A lone tryptophan, the only one in the target, lies on a strand at the edge of this binding site, beside helices rich in small and nonpolar residues. The target is a DUF4442 domain-containing protein from Actinomycetota, possibly one domain of it, and the binder is a helical minibinder of 67 residues.

Target sequence: MPNVDFDAIAKGMAMAVPFVGYLGIEIEEISAGEATVVLPRRNELTNHVGSQHAGALFTVAETASGAAFVAAFAVRMGDVTPLARSAEIEFLKIASGAITASAKLGVDAAEALAILDAEGKVEFPCEVELSDKSGTVVATATVGWHVRLKDPSPV

Starting binder: DDDEEDAALLNTAAADGAIALLANGFSNLDDPEQRKLYEKGVAIYERWIKRFPENREHYEKVLKEFQ

A model of the two together, with the target as the first chain:
């Protein structure tokens, strides 16, 4: 099994999408099916009351989901067509200051890969909690993933 | 399924996937499997340069990081 260099992936993802870099979003931790990503507090990202803009919150949630996904599927990325088909976000409390998005795939990474190999496709949610520095959950998001093999006989 | 591939191309997941190939593959080019991942990532970025020439500078900056 090839080793997955999660640190290299995290650094690469910080530059992959210019909008993510523009917001100053940083990937703190990444492992197979899990990721922790931080949205900084900056005046340019605030809404009319000085808290985090809803669009910035959605962006950090989506970024965390993407990190968790690519970490889980890193060894198979060349063999699959991935799609974040849908996303929902709920805003629960005022999001003041830096916000941490914690993403976890709703399926075990090894299990998802096994289903992909057996059936040629797999679907699963990614659940994201957005928390302020005190640990208060200020928003939650769910991203719906759909992953298909490009070739159903991958060896 | 062309519709799914087009949606994936326009989705951030395509960029995330492409960079995962480059970054992870580049980490160990002596391993034949990792070298294949790297080469796939390069090919995707080269295709994007042709398809989206207005974004060429960004794609070239990404590729340069993994050389």
């Amino acid at each position: 099994m090839p080793n997955v260099d999660f640190d290299a992936i995290a650094k690469g993802m910080a530059m992959a999408v210019p909008f993510v870099g523009y917001l100053g979003i940083e990937i703190e931790e990444i492992s197979a099916g899990e990721a922790t990503v931080v949205l900084p507090r900056r005046n340019e990202l605030t809404n009319h009351v000085g808290s985090q803009h809803a669009g910035a919150l959605f962006t950090v949630a989506e970024t965390a989901s993407g990190a968790a996904f690519v970490a889980a599927f890193a060894v198979r990325m060349g063999d699959v067509t991935p799609l974040a088909r849908s996303a929902e976000i709920e805003f629960l409390k005022i999001a003041s200051g830096a916000i941490t998005a914690s993403a976890k795939l709703g399926v075990d990474a090894a299990e998802a890969l096994a289903i992909l190999d057996a059936e040629g496709k797999v679907e699963f949610p990614c659940e994201v909690e957005l928390s302020d520095k005190s640990g208060t959950v200020v928003a939650t998001a769910t991203v719906g993933w759909h992953v298909r093999l490009k070739d159903p006989s991958p060896v | 399924d062309d519709d799914e591939e087009d949606a994936a191309l326009l989705n951030t997941a395509a960029a995330d996937g492409a960079i995962a190939l480059l970054a992870n593959g580049f980490s160990n080019l002596d391993d034949p499997e990792q070298r294949k991942l790297y080469e796939k990532g390069v090919a995707i970025y080269e295709r994007w340069i042709k398809r989206f020439p207005e974004n060429r500078e960004h794609y070239e900056k990404v590729l340069k990081e993994f050389q």

Nothing was tested at the bench; all structures and effects on binding were computed. Each design mutated the parent, meaning the best binder up to that point. Mutations always refer to the binder.

## Design 1: N24L and H58Y

Both original residues hydrogen-bonded to the target's backbone: N24 at D5, while touching I9, and H58 at A16, while touching P18. For this variant, the predicted strength of binding shrank. No reliable pose emerged, so the share of each mutation stayed unknown.

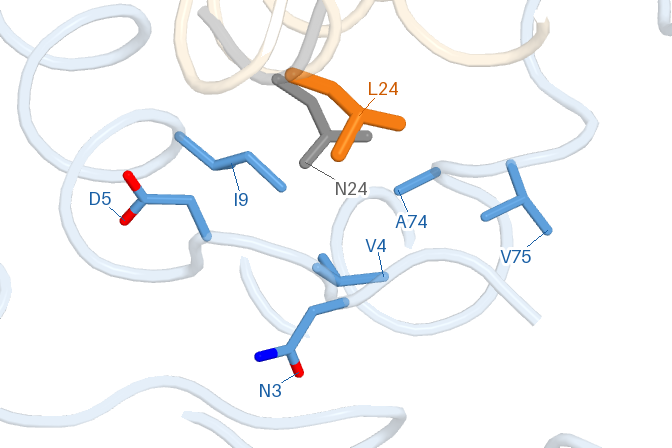
N24L near target D5 and I9, with the old side chain gray, the new one orange and target residues blue. These views use one predicted model apiece and draw its polar contacts as dashes; the text follows the consensus of the predictions, so the two can differ.

## Design 2: A20V and L21Y

In the binder's second helix, A20 lay against target V70, and L21 against target M77 and G78. The variant was predicted to associate less readily than the parent. It could not be placed with confidence; the larger side chains may have crowded the helix against the target.

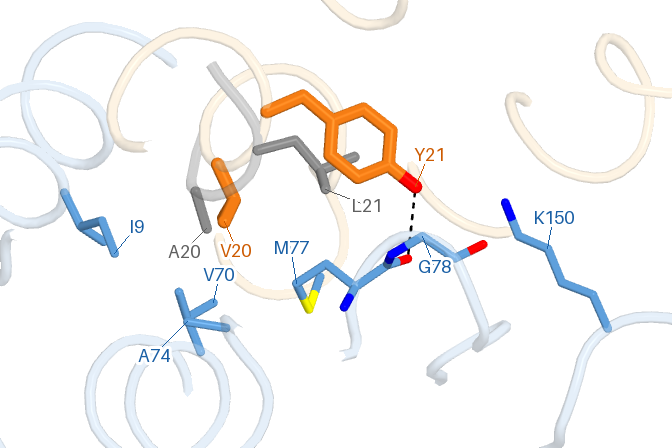
A20V and L21Y near target V70, M77 and G78.

## Design 3: L37K and E65L

L37, in the third helix, grazed target A74 and V75, while E65, in the fourth, rested on target M15. With both mutations introduced, the modelled complex was far weaker and had no dependable pose. Lysine beside a nonpolar patch is a plausible liability, but it was not tested alone.

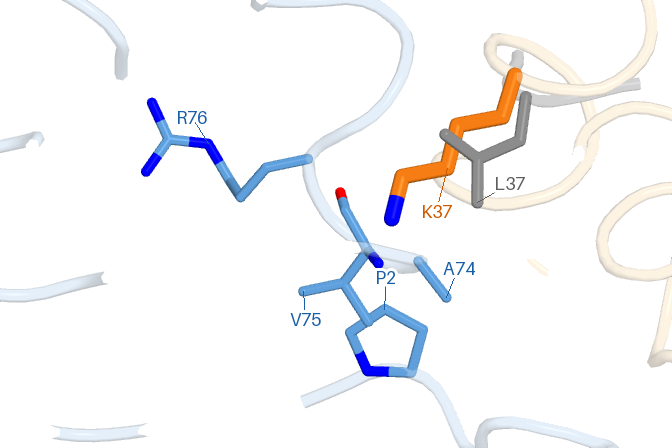
L37K overlaid on the parent's pose, near target A74 and V75.

## Design 4: D16F and Q34H

D16, in the second helix, touched only target M13. Q34, in the third, touched target P2 and hydrogen-bonded to the backbone of N3. Relative to the parent, the pair made the predicted interaction far stronger.

F16 reached target M13, A16, T63, G66, A67 and V70, whereas H34 kept only the P2 contact. Burying a carboxylate costs it its water, while a phenyl ring suits a largely nonpolar hollow, so D16F was the likelier cause. Both mutations entered the new parent.

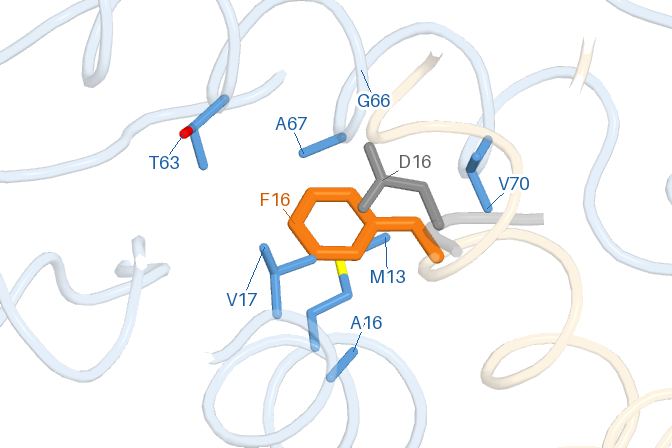
D16F among target M13, A16, T63, G66, A67 and V70.

## Design 5: G17A and N24L

G17 brushed target V70 and M77; N24 bonded to the target backbone at D5 and touched I9 and V75. In the computational screen, the pair was predicted to leave binding about unchanged.

A17 met target M77 and P82, and L24 met target V4 and A74. These contacts may merely have offset the lost hydrogen bonds, including a backbone bond between binder T12 and target E62. The parent was kept.

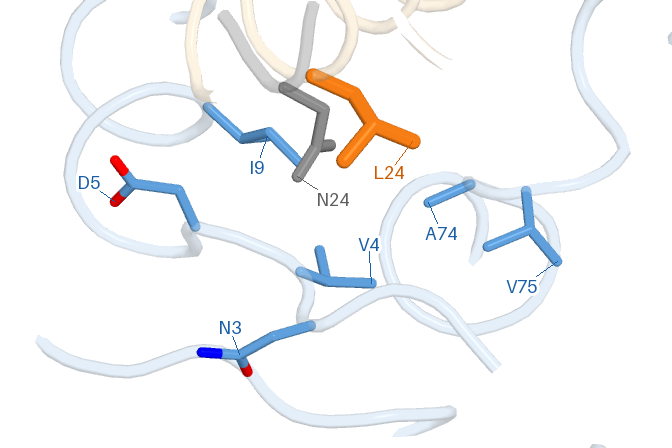
N24L near target V4, D5, I9 and A74.

## Design 6: H34W and H58V

H34 touched target P2, and H58 bonded to the backbone of target A16 beside P18. The variant's predicted binding strength fell sharply, and no trustworthy pose was found. Valine cannot make histidine's hydrogen bond. This was the second setback involving H58, though a companion mutation clouded each.

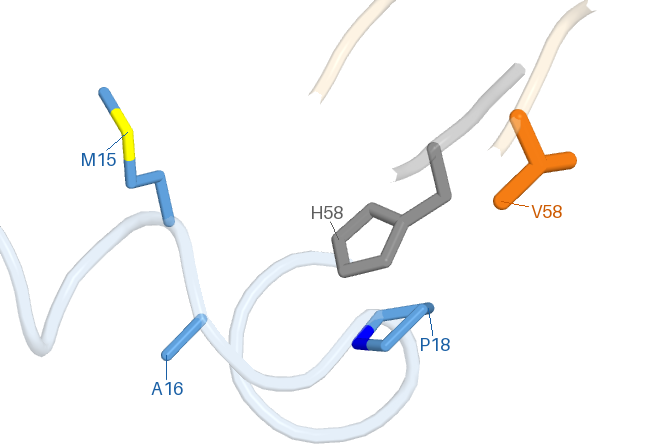
H58V overlaid on the parent's pose, near target M15, A16 and P18.

## Design 7: A20V and A23I

These second-helix alanines faced the target, A20 at I9 and A74, and A23 at A8 and I9. The variant was expected to associate much less readily than the parent, and its pose was uncertain. Valine and isoleucine branch close to the backbone, which probably suited such closely apposed helices poorly.

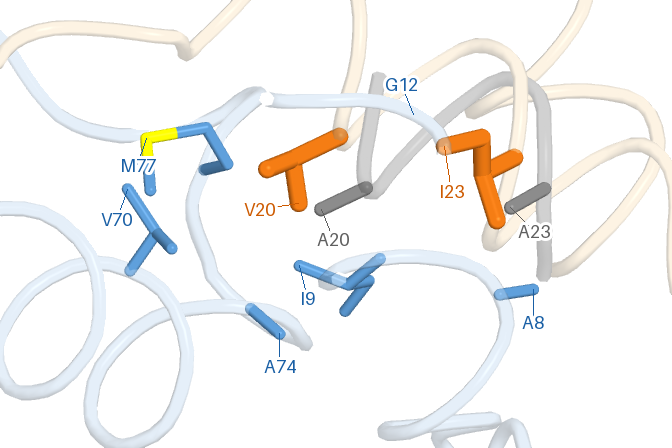
A20V and A23I near target A8, I9 and A74.

## Design 8: N11H and F16H

N11, in the loop before the second helix, touched target A84 and the tryptophan, W145; F16 occupied the hollow. With two histidines introduced, the computed complex was far weaker.

H11 touched only target L83. H16 retained target M13, G66 and V70 but lost A16, T63 and A67. A smaller, more polar ring apparently filled the hollow less well, though the loop change may also have mattered.

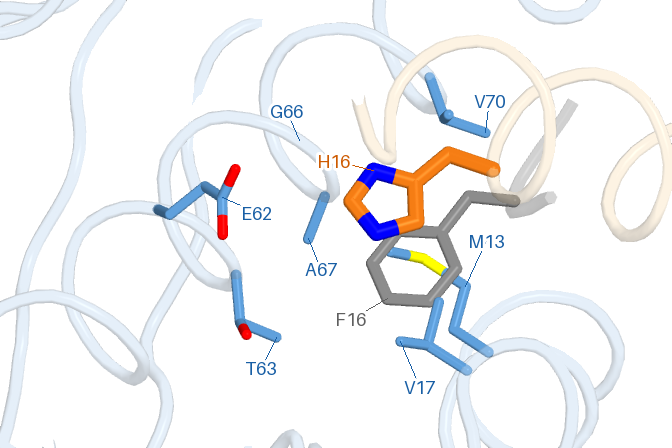
F16H among target M13, T63, G66, A67 and V70.

## Design 9: A7I, I19G and N24L

A7, in the first helix, skimmed target L83. I19 lay on target G12 and A16, and N24 bonded to the target backbone at D5 while touching I9 and V75. Relative to the parent, the trio strengthened the predicted interaction.

I7 now packed against target L83, G19 just grazed target G12, and L24 rested on target D5. Binder F16 also reached target I27. Removing bulk at position 19 may have let the ring settle deeper while isoleucine added a nonpolar contact, but no mutation was isolated. All three were carried forward.

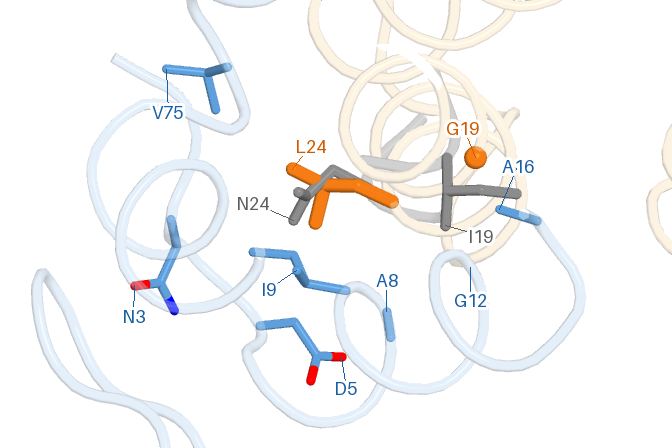
N24L and I19G near target D5, I9, G12 and A16.

## Design 10: F16Y and L37R

F16 now contacted target M13, A16, V17, I27, T63, A67 and V70, and L37 lay on target V75. The screen predicted that this pair would greatly weaken binding.

Y16 hydrogen-bonded to target E62 but lost A16, I27, T63, A67 and V70, while R37 hardly reached target A74 and V75. The hydroxyl's need for a polar partner may have drawn the ring away from the nonpolar lining.

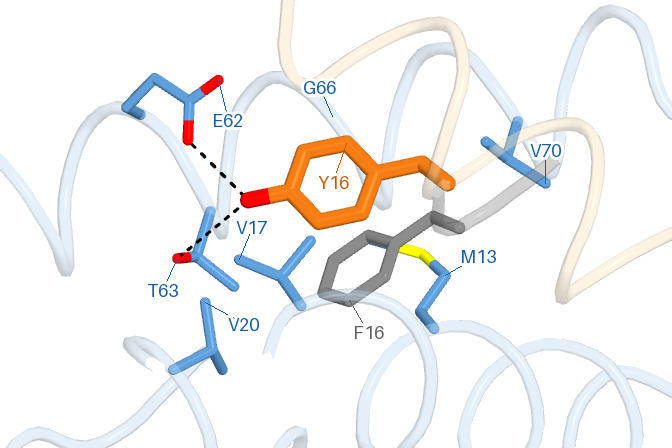
F16Y near target M13, V17, E62, G66 and V70.

## Design 11: T12K and L37Y

T12, at the start of the second helix, held target E62 through hydrogen bonds, one involving backbone; L37 touched target V75. For this variant, predicted binding strength dropped steeply.

K12 formed a salt bridge with target E62 and touched V17, and Y37 stayed on target V75. Binder E4 lost its salt bridge to target R85. A flexible lysine may have anchored the helix less precisely than threonine, although tyrosine could share responsibility.

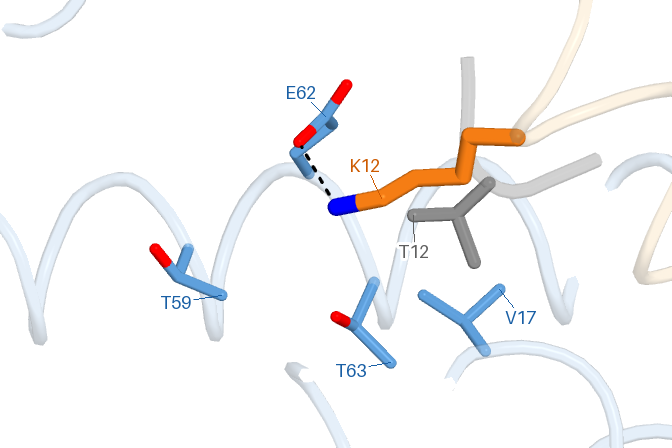
T12K near target V17 and E62.

## Design 12: N11Y, A13L and L24M

N11 bonded to the backbone of target P82 and, like binder A13, touched target W145. L24 rested on target D5. The variant was predicted to associate far less readily, with no convincing pose. Two enlarged side chains beside the rigid tryptophan may not have fitted; methionine's part was unknown.

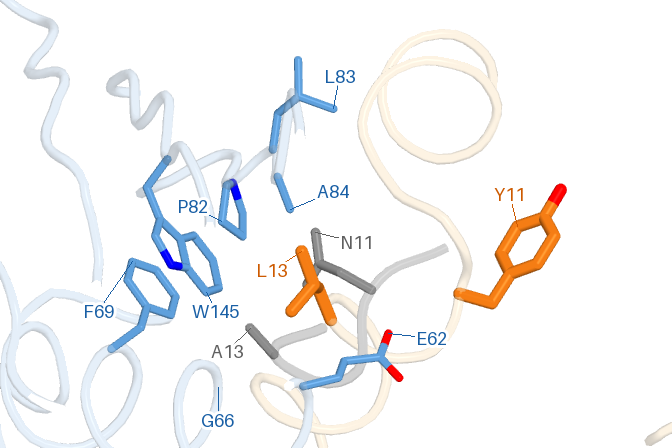
N11Y and A13L near target P82, A84 and W145.

## Design 13: F16Y and L24N

F16 filled the hollow, and L24 touched target D5. When these mutations were introduced, the modelled complex was weaker.

N24 recovered its bond to the backbone of target D5. Y16 hydrogen-bonded to target E62 and T63, yet again lost I27, A67 and V70. Both tyrosine designs thus suggested that added hydrogen bonds did not repay lost burial.

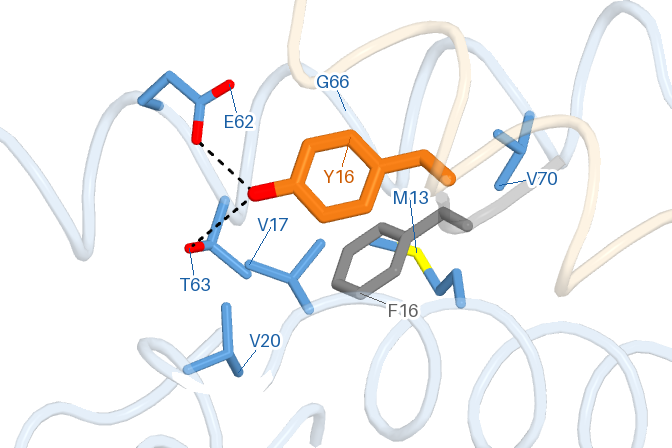
F16Y near target M13, E62, T63 and V70.

## Design 14: E4D and E5K

In the first helix, E4 touched target L83 and formed salt bridges with R85 and R148; E5 grazed target T81. Relative to the parent, the pair weakened the predicted interaction.

D4 scarcely reached target R148, and K5 made no lasting contact. Aspartate keeps the charge but is one carbon shorter, probably too short for these arginines. The charge reversal at position 5 may have added to the cost.

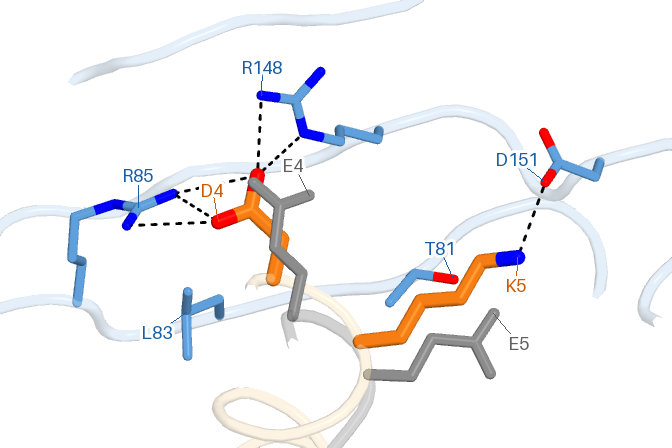
E4D and E5K near target T81, L83, R85 and R148.

## Design 15: I7A, F16D and G19I

These mutations restored three starting residues. In the parent, I7 touched target L83, F16 filled the hollow and G19 grazed target G12. The screen predicted much weaker binding.

A7 lost steady contact and D16 touched only target M13, while I19 regained target G12, M13 and A16. Those recovered contacts evidently did not compensate, consistent with the phenyl ring being central.

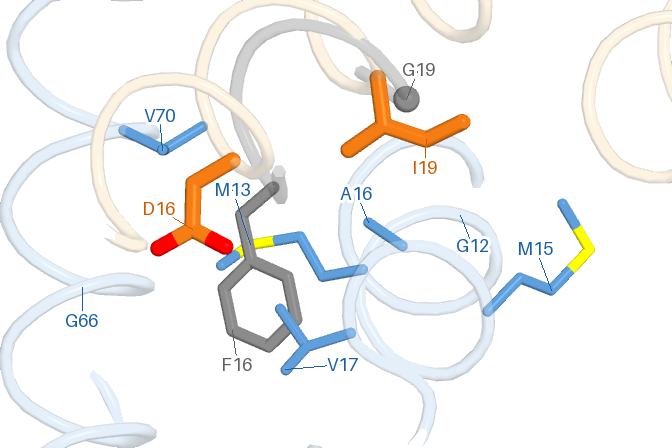
F16D and G19I near target G12, M13, A16 and V70.

## Design 16: L37I and F66L

L37 lay on target V75, and F66, in the fourth helix, on target K11. The variant's predicted binding strength declined. I37 kept target V75, and L66 kept target K11 while adding M15, so the contacts offered no clear explanation.

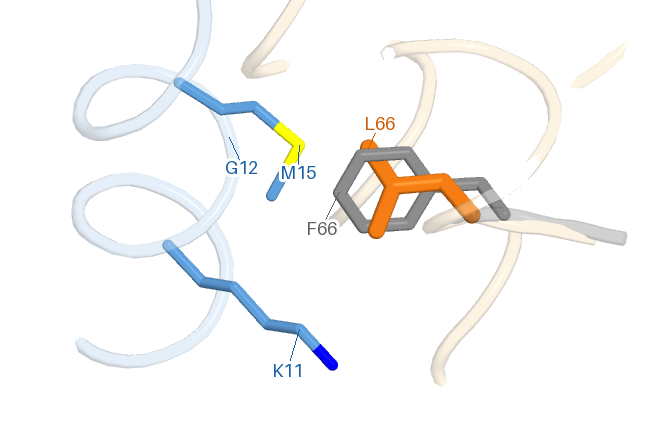
F66L near target K11, G12 and M15.

## Design 17: A23S and F26K

In the second helix, A23 only brushed target A8 and G12, and F26 had no stable target contact. The variant was predicted to associate more readily than the parent.

S23 hydrogen-bonded to the target backbone at A8 and G12 and touched K11. Serine probably offered a polar group small enough for this narrow gap. K26 also stayed off the target, though an indirect benefit remained possible. Both mutations were kept.

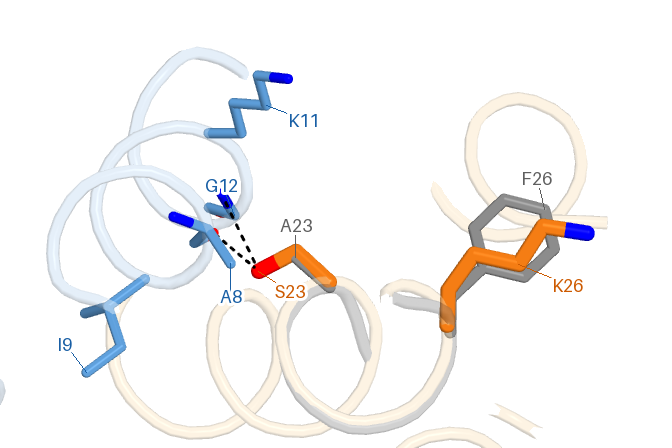
A23S and F26K near target A8, K11 and G12.

## Design 18: E5K and L37F

E5 grazed target T81, and L37 touched target V75. With both mutations introduced, the computed complex was weaker. K5 made no steady contact, F37 stayed on target V75, and binder A8 lost target P82. That loss also accompanied the earlier E5K design, but neither design isolated the cause. The parent stood.

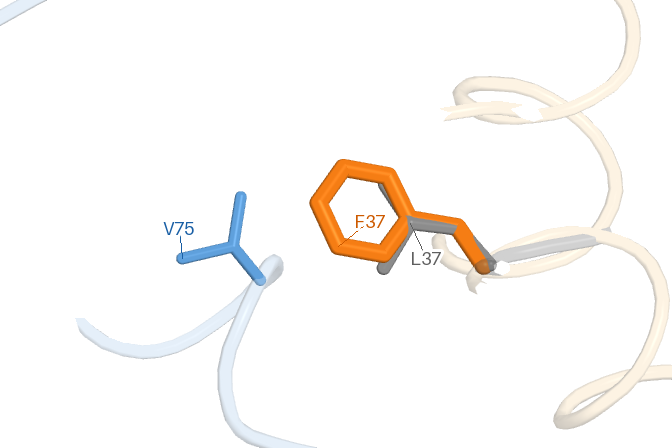
L37F beside target V75.

## What the target wants

Design 17 was the best overall, with a confidently modelled interface and predicted binding far stronger than the start. It carried A7I, D16F, I19G, A23S, N24L, F26K and Q34H.

Final binder: DDDEEDIALLNTAAAFGAGALLSLGKSNLDDPEHRKLYEKGVAIYERWIKRFPENREHYEKVLKEFQ

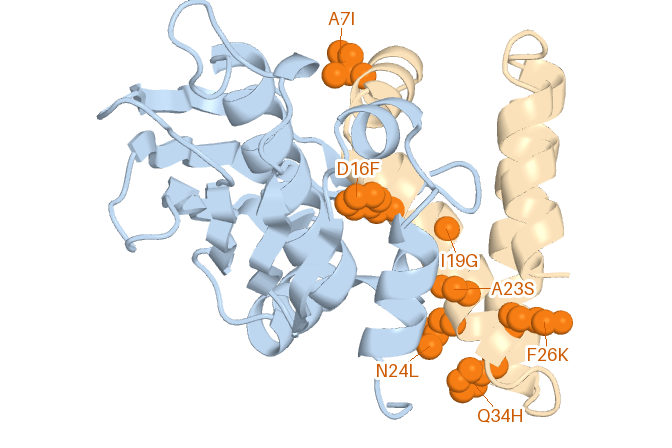
The final complex, with the target pale blue, the binder pale orange and side chains that differ from the start as orange spheres.

Above all, the predictions favored phenylalanine at binder position 16, in the hollow lined by target M13, A16, V17, I27, T63, A67 and V70. Every design substituting aspartate, histidine or tyrosine for it fared worse. Along the same helix they favored small residues: alanine at 13 and 20, glycine at 19, and serine at 23 to bond with the target's backbone.

Around this core, the favored polar anchors were binder E4, long enough to reach target R85 and R148; T12, bonded to target E62; and N11 and H58, bonded to the target backbone at A84 and A16. Nonpolar support came from binder I7 on target L83, L21 on target M77 and L37 on target V75, while position 24 accepted leucine or asparagine.

The predictions argued against a polar group at 16, bulk beside target W145 or at positions 20 and 23, a shorter acid at 4, and replacing L37. Because mutations always came in groups, each of these preferences remains an inference.